Client: The target is a DUF3717 domain-containing protein from Alcaligenaceae: MDTPITLPELEQAINYWRHRAPSQGDESRLCAQAAALATPYALMIIGHRRDITPAELSQAARAAYQAWLDSRK

The starting antibody Fv, numbered sequentially along each chain, is: VH: QVQLVQSGAEVKKPGSSVKVSCKASGGTFLLDIISWVRQAPGQGLEYLGYIIPWIDISNYNEKFKGRVTITADKSTSTAYMELSSLRSEDTAVYYCARHNPLYDDEKYDKFVWGQGTMVTVSS VL: DVVMTQSPLSLPVTLGQPASISCRSSQSLLNQLDFNMLNWFQQRPGQSPRRLIYKASNRASGVPDRFSGSGSGTDFTLKISRVEAEDVGVYYCMQSWDLLYTFGQGTKLEIK

Structure prediction before any mutation:
Amino acid sequence: MDTPITLPELEQAINYWRHRAPSQGDESRLCAQAAALATPYALMIIGHRRDITPAELSQAARAAYQAWLDSRK
Amino acid sequence: QVQLVQSGAEVKKPGSSVKVSCKASGGTFLLDIISWVRQAPGQGLEYLGYIIPWIDISNYNEKFKGRVTITADKSTSTAYMELSSLRSEDTAVYYCARHNPLYDDEKYDKFVWGQGTMVTVSS
Amino acid sequence: DVVMTQSPLSLPVTLGQPASISCRSSQSLLNQLDFNMLNWFQQRPGQSPRRLIYKASNRASGVPDRFSGSGSGTDFTLKISRVEAEDVGVYYCMQSWDLLYTFGQGTKLEIK
């Protein structure tokens, strides 16, 4: 949990989960993984944050982000 | 492809309120910043405020002195703008728009406008 | 509030000639990622606006390459290299640095 995560990287992780595990029955709903990542993403936009550390993420958000990183290998 | 469809035109009396709807389809509603903009006849664009539906945070242009309320219904992918204490100068076309300005390419940073809703305030 | 100021407000142009519109902000529009958060919109008569340029200089999808944007910080320019009849309308700059977006006054482009 050492490399900072940028806003573009966080958005790509959100998009990965939207396409991999779409919401059931309602296009506007997010799967659990996308939902966990969306909150810190929105707060970084409001707060003008460049990046966030994995330690600042919830356990669910860290797991969702890491799974996206692993999918890139 | 993302589309925004707004409710129909309204004719209102001074002192009343109007609530305009904006239904999103073809994309992810919850990740968007949903904005409301109006344009009086022959005038420029004027920003009213926004909502981020996922975290239910909204903010407003101070000019409207608490007369505007922006909400969203996540289950129907619909945003709402309510303007109260209507005056004749509130006669305008009201637009909703969707935008996320932070991406470094247009794949994720498309600005999409609704078709507009004419609101006429007259005695 | 971030104040956006456009000039000129009226722009009569001969068909086929270049056009240039200026936009100035009351503060720098560079964000935390070093992008200039300045957008240009075109509104043709009777239509909703459409985006032409984002991040000061990037052309939106489907926008002809005769449209270009430039500038940084507080001073921005929209250029049309050769004006066509379909370019008639009102052009707006808009800052998206702060989520309470603000627009310039608009520039009405007309063929003279």

Consultant: The structures, and every judgement that binding rises, falls or holds, are computed rather than measured.

Client: Can VH W54L with VL W97Y be regarded as beneficial for engaging the target?

Consultant: No, the pair is predicted to be inconsequential. VH Leu54 still touches target Ala35 and Ala38 but loses tryptophan's hydrogen bonds to Thr39 and the Ala35 backbone. VL Tyr97 keeps an aromatic ring against target His48.

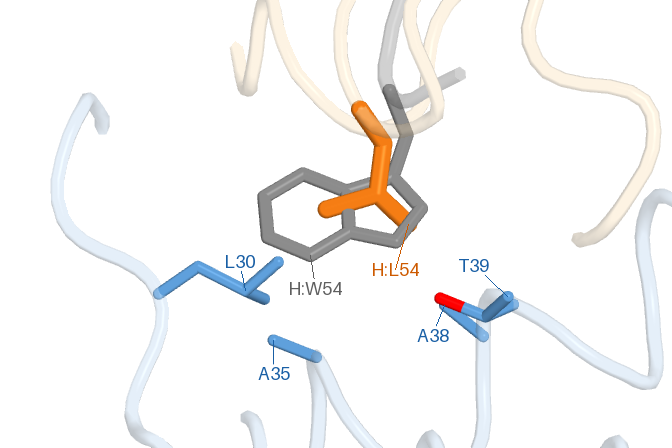
VH W54L near target Ala35, Ala38 and Thr39, with the old side chain gray, the new orange and the target blue. Here and below, any dashes link polar atoms that lie close in one sampled model; the text goes by what most predictions agree on, which may be fewer bonds.

Client: What would you expect VH W54M to do to binding, if anything?

Consultant: Probably nothing, by the prediction. Methionine also rests on target Ala35 and Ala38 without those hydrogen bonds, suggesting that nonpolar contact suffices here.

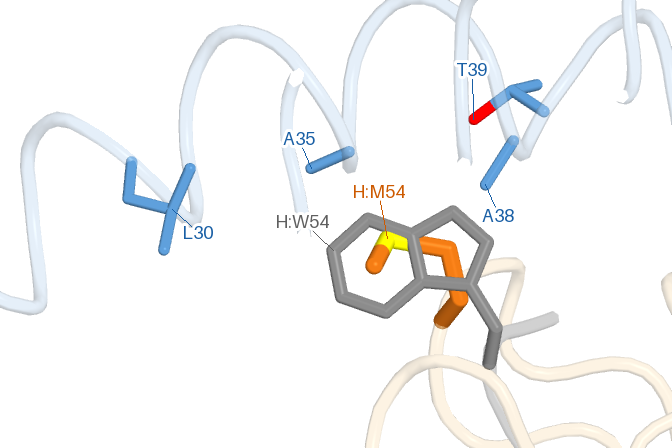
VH W54M near target Ala35, Ala38 and Thr39.

Client: Does VH I55W with VL Q32Y make the binder stickier?

Consultant: No, it is predicted to be far less sticky. VH Ile55 originally sits against target Thr39 and Ala42, and VL Gln32 against the target's His48 to Arg50 loop. The variant cannot be placed reliably, and this round cannot apportion the blame.

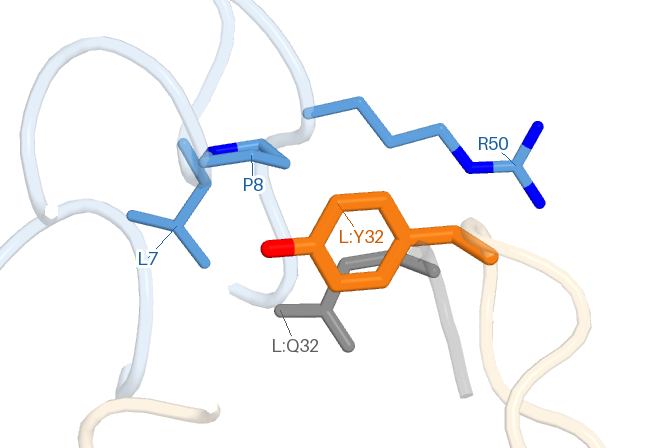
VL Q32Y near target Leu7, Pro8 and Arg50, with the old binder laid onto the new pose.

Client: What's the verdict on VH I55W alone?

Consultant: Unfavourable, with weaker predicted binding, though less so than the pair. Again no dependable binding geometry emerges. Tryptophan may be too bulky where isoleucine meets the target helix. The start remains the best design so far.

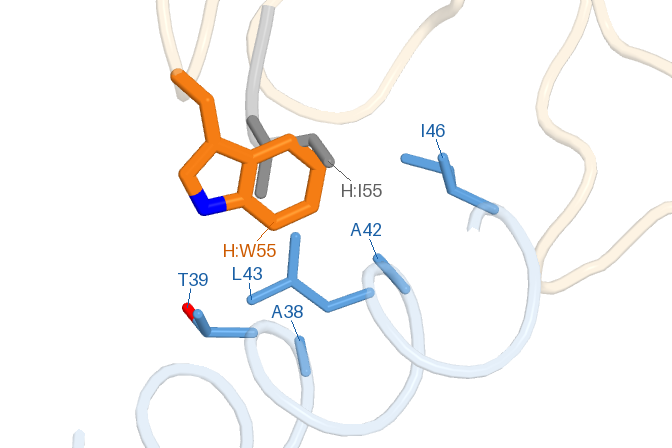
VH I55W near target Thr39, Ala42 and Leu43.

Client: Can VH P101F be regarded as beneficial?

Consultant: Yes, it is predicted to be beneficial. This CDR-H3 proline has no lasting target contact, whereas phenylalanine reaches target Tyr41 and Ala42, plausibly burying more hydrophobic surface. The binder shifts, adding backbone hydrogen bonds from VH Tyr103 to target Tyr41 and VH Asp104 to target Glu11. The mutation carries forward.

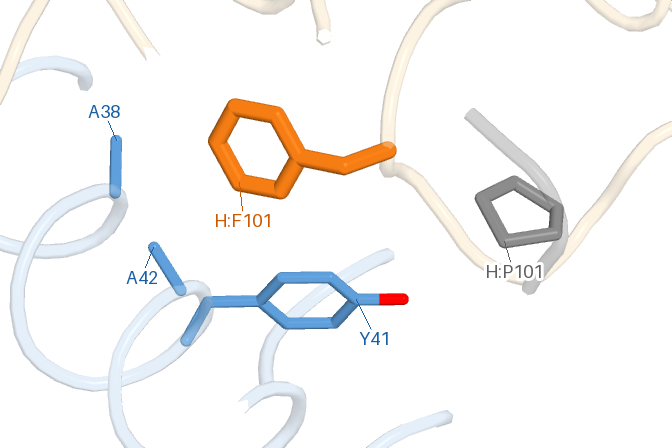
VH P101F near target Ala38, Tyr41 and Ala42, with the old binder laid onto the new pose.

Client: What would you expect from adding VH L102Q/Y103K?

Consultant: Probably no change in predicted binding. VH Gln102 trades contact with target Ile14 for hydrogen bonds to Asn15 and Arg18, perhaps an even exchange. VH Lys103 keeps the backbone bonds to target Glu11 and Tyr41, which need no particular side chain.

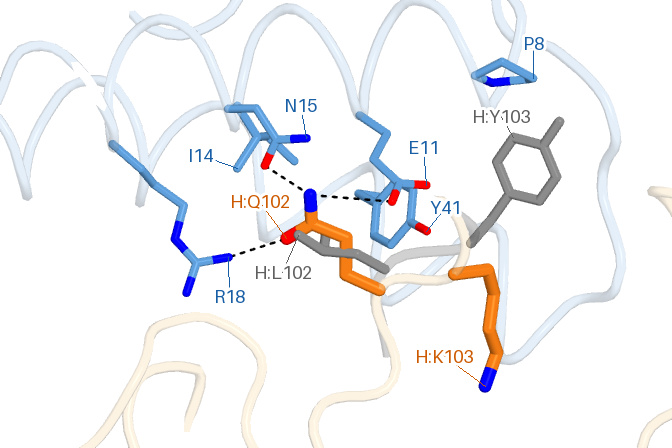
VH L102Q/Y103K near target Glu11, Asn15, Arg18 and Tyr41.

Client: Does VH I55V make it stickier?

Consultant: No, about equally sticky as modelled. Valine keeps target Thr39 and also touches Ala42. Unlike tryptophan, this compact branched residue seems to fit.

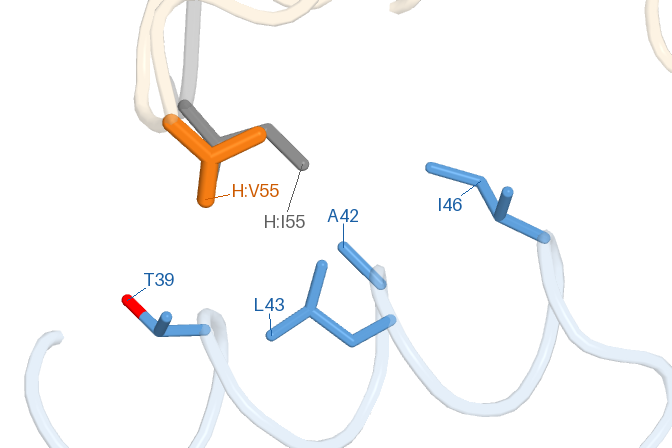
VH I55V near target Thr39 and Ala42.

Client: What's the verdict on VL Q32I?

Consultant: Neutral. Predicted binding is unchanged. Isoleucine in this CDR-L1 position still meets target Leu7 and His48 to Arg50. The hydrogen bond to target Arg49's backbone goes, but its own backbone bonds to Arg50, possibly compensating.

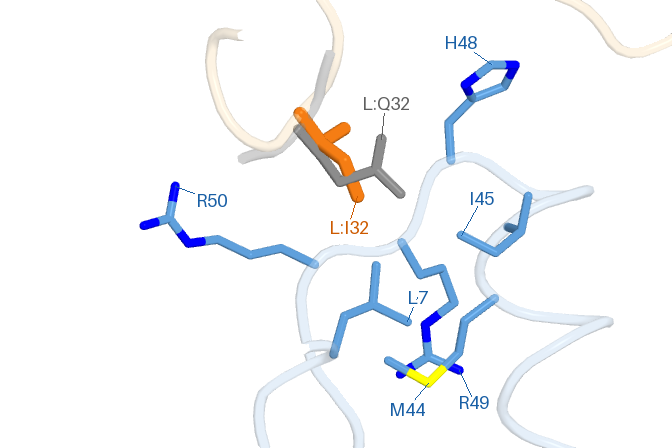
VL Q32I near target Leu7, His48, Arg49 and Arg50.

Client: Can VH D104H be considered beneficial?

Consultant: No, it is computed to be inconsequential. Histidine removes a negative charge beside target Glu11 and adds a hydrogen bond to it. That looks helpful, but VL Leu99 loses target Ile45, which may offset the gain.

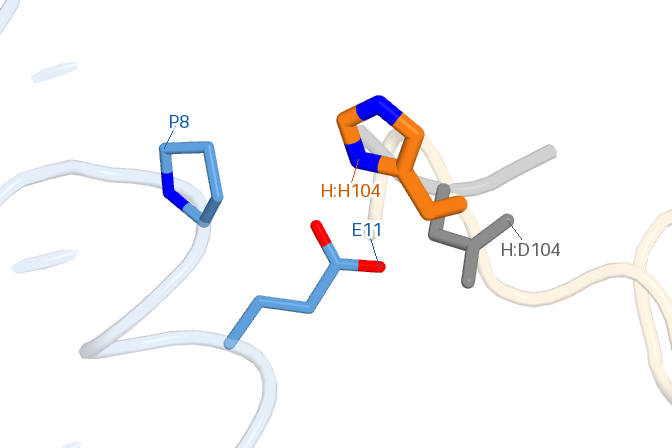
VH D104H near target Pro8 and Glu11.

Client: How would you expect VH L102N to affect binding?

Consultant: The expected effect is essentially none. Asparagine gives up leucine's contacts with target Ile14 and Tyr41 but hydrogen-bonds to Asn15 and, through its backbone, Glu11. As with glutamine, polar bonds apparently substitute for packing.

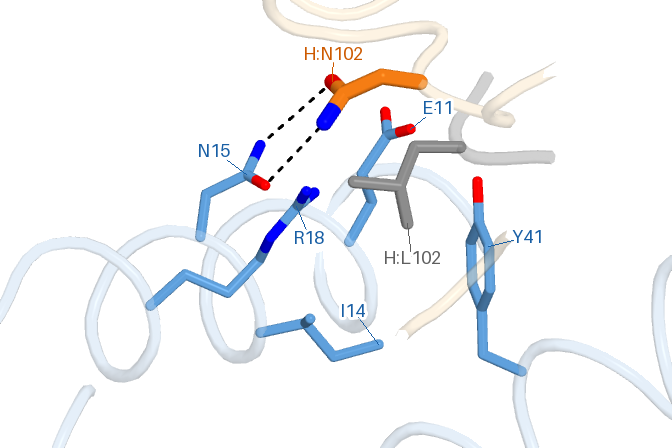
VH L102N near target Glu11, Ile14, Asn15 and Tyr41.

Client: Does VH W54Y with VL Q32W make it stickier?

Consultant: No, it is predicted to be about as sticky. VH Tyr54 stays on target Ala35 without the Thr39 hydrogen bond. VL Trp32 leaves target Leu7, reaches Ile45 and bonds to Arg49 and Arg50, so that site seems to accommodate a large ring.

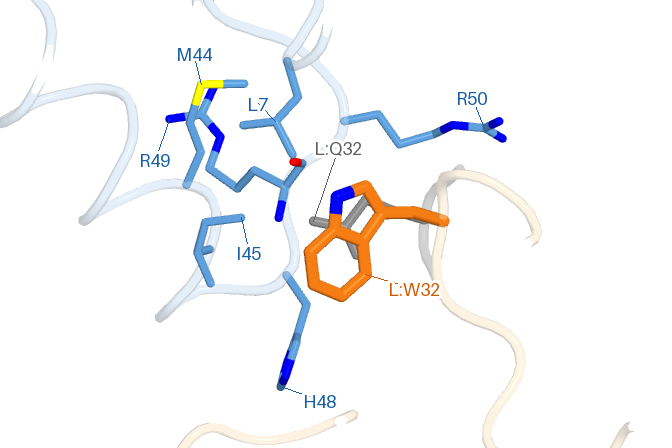
VL Q32W near target Ile45, His48, Arg49 and Arg50.

Client: What's the verdict on VH T28I/Y108K?

Consultant: Favourable: predicted binding improves. Neither position touches the target consistently before or after, so their contacts don't explain it, and neither can be singled out. Elsewhere, VH Leu30 gains target Ala38, VH Leu31 moves from target Arg18 to Tyr41, and VL Gln32 bonds to target Met44's backbone. Both mutations join VH P101F in the best design so far.

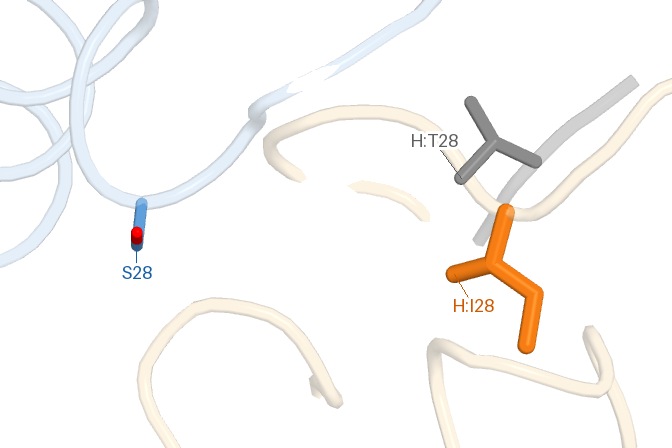
VH T28I near target Ser28.

Client: Can VH D104E with VL L33V be regarded as beneficial?

Consultant: No, the modelled effect is inconsequential. The longer VH Glu104 forms a salt bridge with target Arg18 and a hydrogen bond with His19, while VL Val33 retains target Leu7 and Pro8. The cost of shedding water may cancel the new polar interactions.

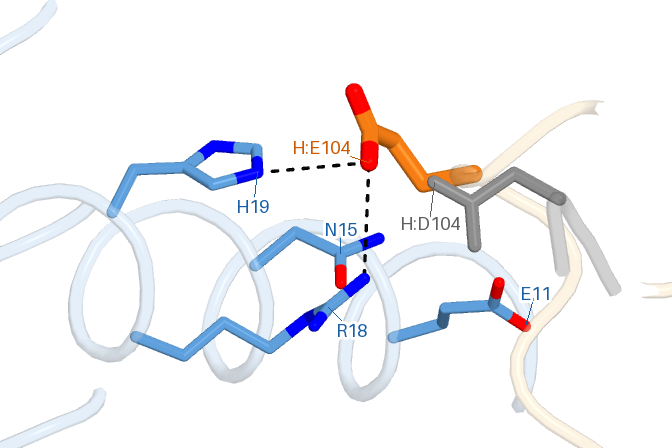
VH D104E near target Glu11, Asn15, Arg18 and His19.

Client: What would you expect VH Y103A to do, if anything?

Consultant: Probably nothing to predicted binding. Tyrosine's only steady contact in this design is a backbone hydrogen bond to target Glu11. Alanine loses even that, so the ring appears dispensable.

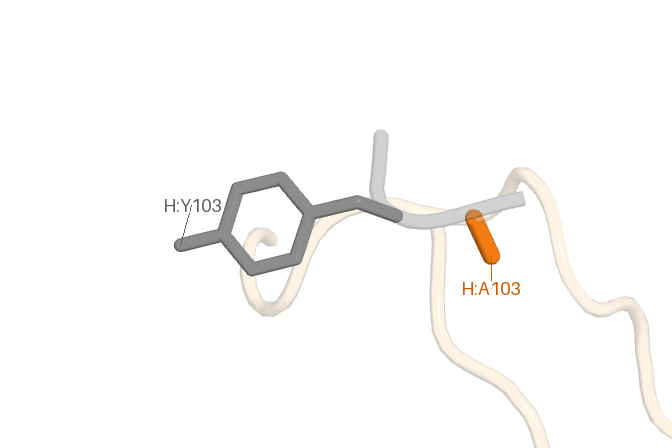
VH Y103A, with the old binder laid onto the new pose and no target residue near enough to draw.

Client: Does VH Y103N make it stickier?

Consultant: No, about equally sticky in the prediction. Asparagine keeps the backbone bond and lies against target Glu11, again suggesting a permissive position.

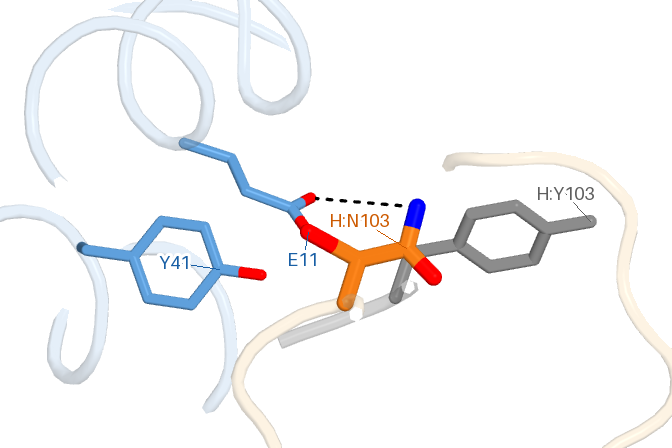
VH Y103N near target Glu11 and Tyr41.

Client: What's the verdict on VH D104L with VL Q32V?

Consultant: Neutral, with computed binding unchanged. VH Leu104 removes the like charge near target Glu11 and touches Pro8. VL Val32 loses hydrogen bonds to the target backbone at Met44 and Arg49, though its backbone gains one to Arg50. Gains and losses may balance.

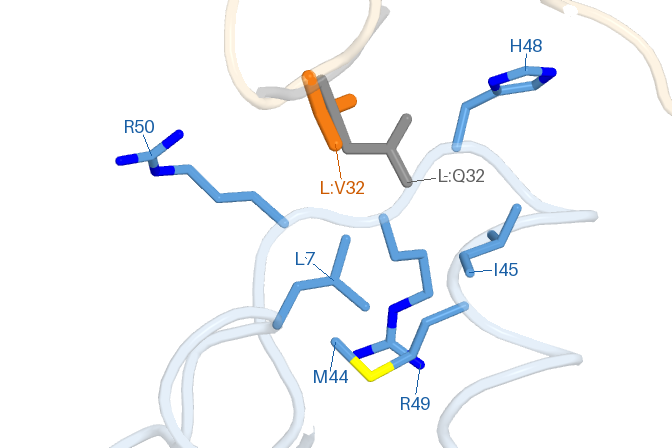
VL Q32V near target Met44, His48, Arg49 and Arg50.

Client: Can VH W54L alone be regarded as beneficial in the best design so far?

Consultant: Yes, here it is predicted to be beneficial, and it is kept. VH Trp54 now touches only target Cys31, while leucine settles on Ala35 and Ala38. Nearby, VH Ile52 gains target Ile46 and VH Ile55 gains target Ala42, so CDR-H2 plausibly seats better. In the first round, this mutation had a partner and sacrificed hydrogen bonds; here there are none to lose, which may explain the difference.

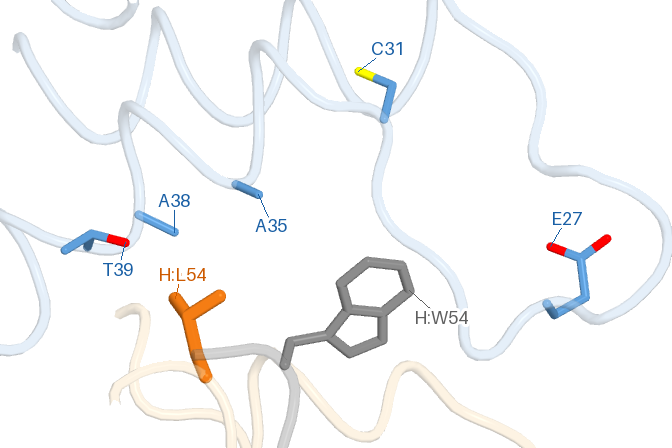
VH W54L near target Cys31, Ala35 and Ala38.

Client: Which design is best overall?

Consultant: VH T28I/W54L/P101F/Y108K with the original VL, which has a confidently modelled interface and ranks far above the start in predicted binding: VH: QVQLVQSGAEVKKPGSSVKVSCKASGGIFLLDIISWVRQAPGQGLEYLGYIIPLIDISNYNEKFKGRVTITADKSTSTAYMELSSLRSEDTAVYYCARHNFLYDDEKKDKFVWGQGTMVTVSS VL: DVVMTQSPLSLPVTLGQPASISCRSSQSLLNQLDFNMLNWFQQRPGQSPRRLIYKASNRASGVPDRFSGSGSGTDFTLKISRVEAEDVGVYYCMQSWDLLYTFGQGTKLEIK

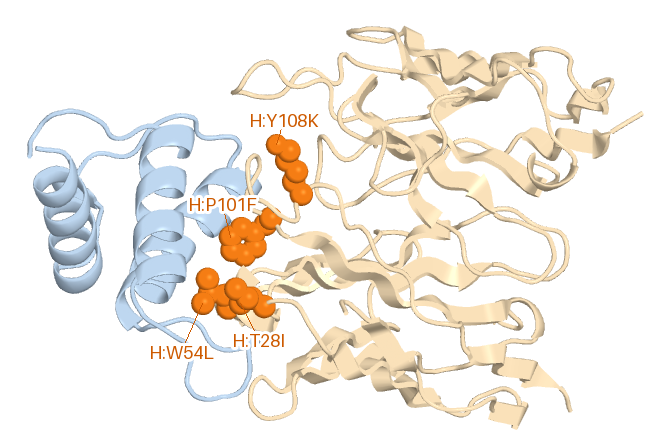
The whole complex, with the target pale blue, the binder pale orange and the mutated side chains as orange spheres.

Client: What does this target want from a binder?

Consultant: The predictions favour hydrophobic coverage of the target's helical surface from Ala35 to Ile46: an aromatic VH Phe101 against target Tyr41 and Ala42, VH Leu54 against target Ala35 and Ala38, and compact aliphatic residues at VH 52, 55 and 57. VH Ile28 and Lys108 are favoured as a pair, for unclear reasons.

Around that core, the CDR-H3 backbone bonds to target Glu11, VL Gln32 holds the target's His48 to Arg50 loop, and VL Leu33 covers target Leu7 and Pro8. VH 102 to 104 accept varied side chains, but extra polar bonds there bring no predicted gain. The predictions argue against tryptophan at VH 55, especially together with tyrosine at VL 32.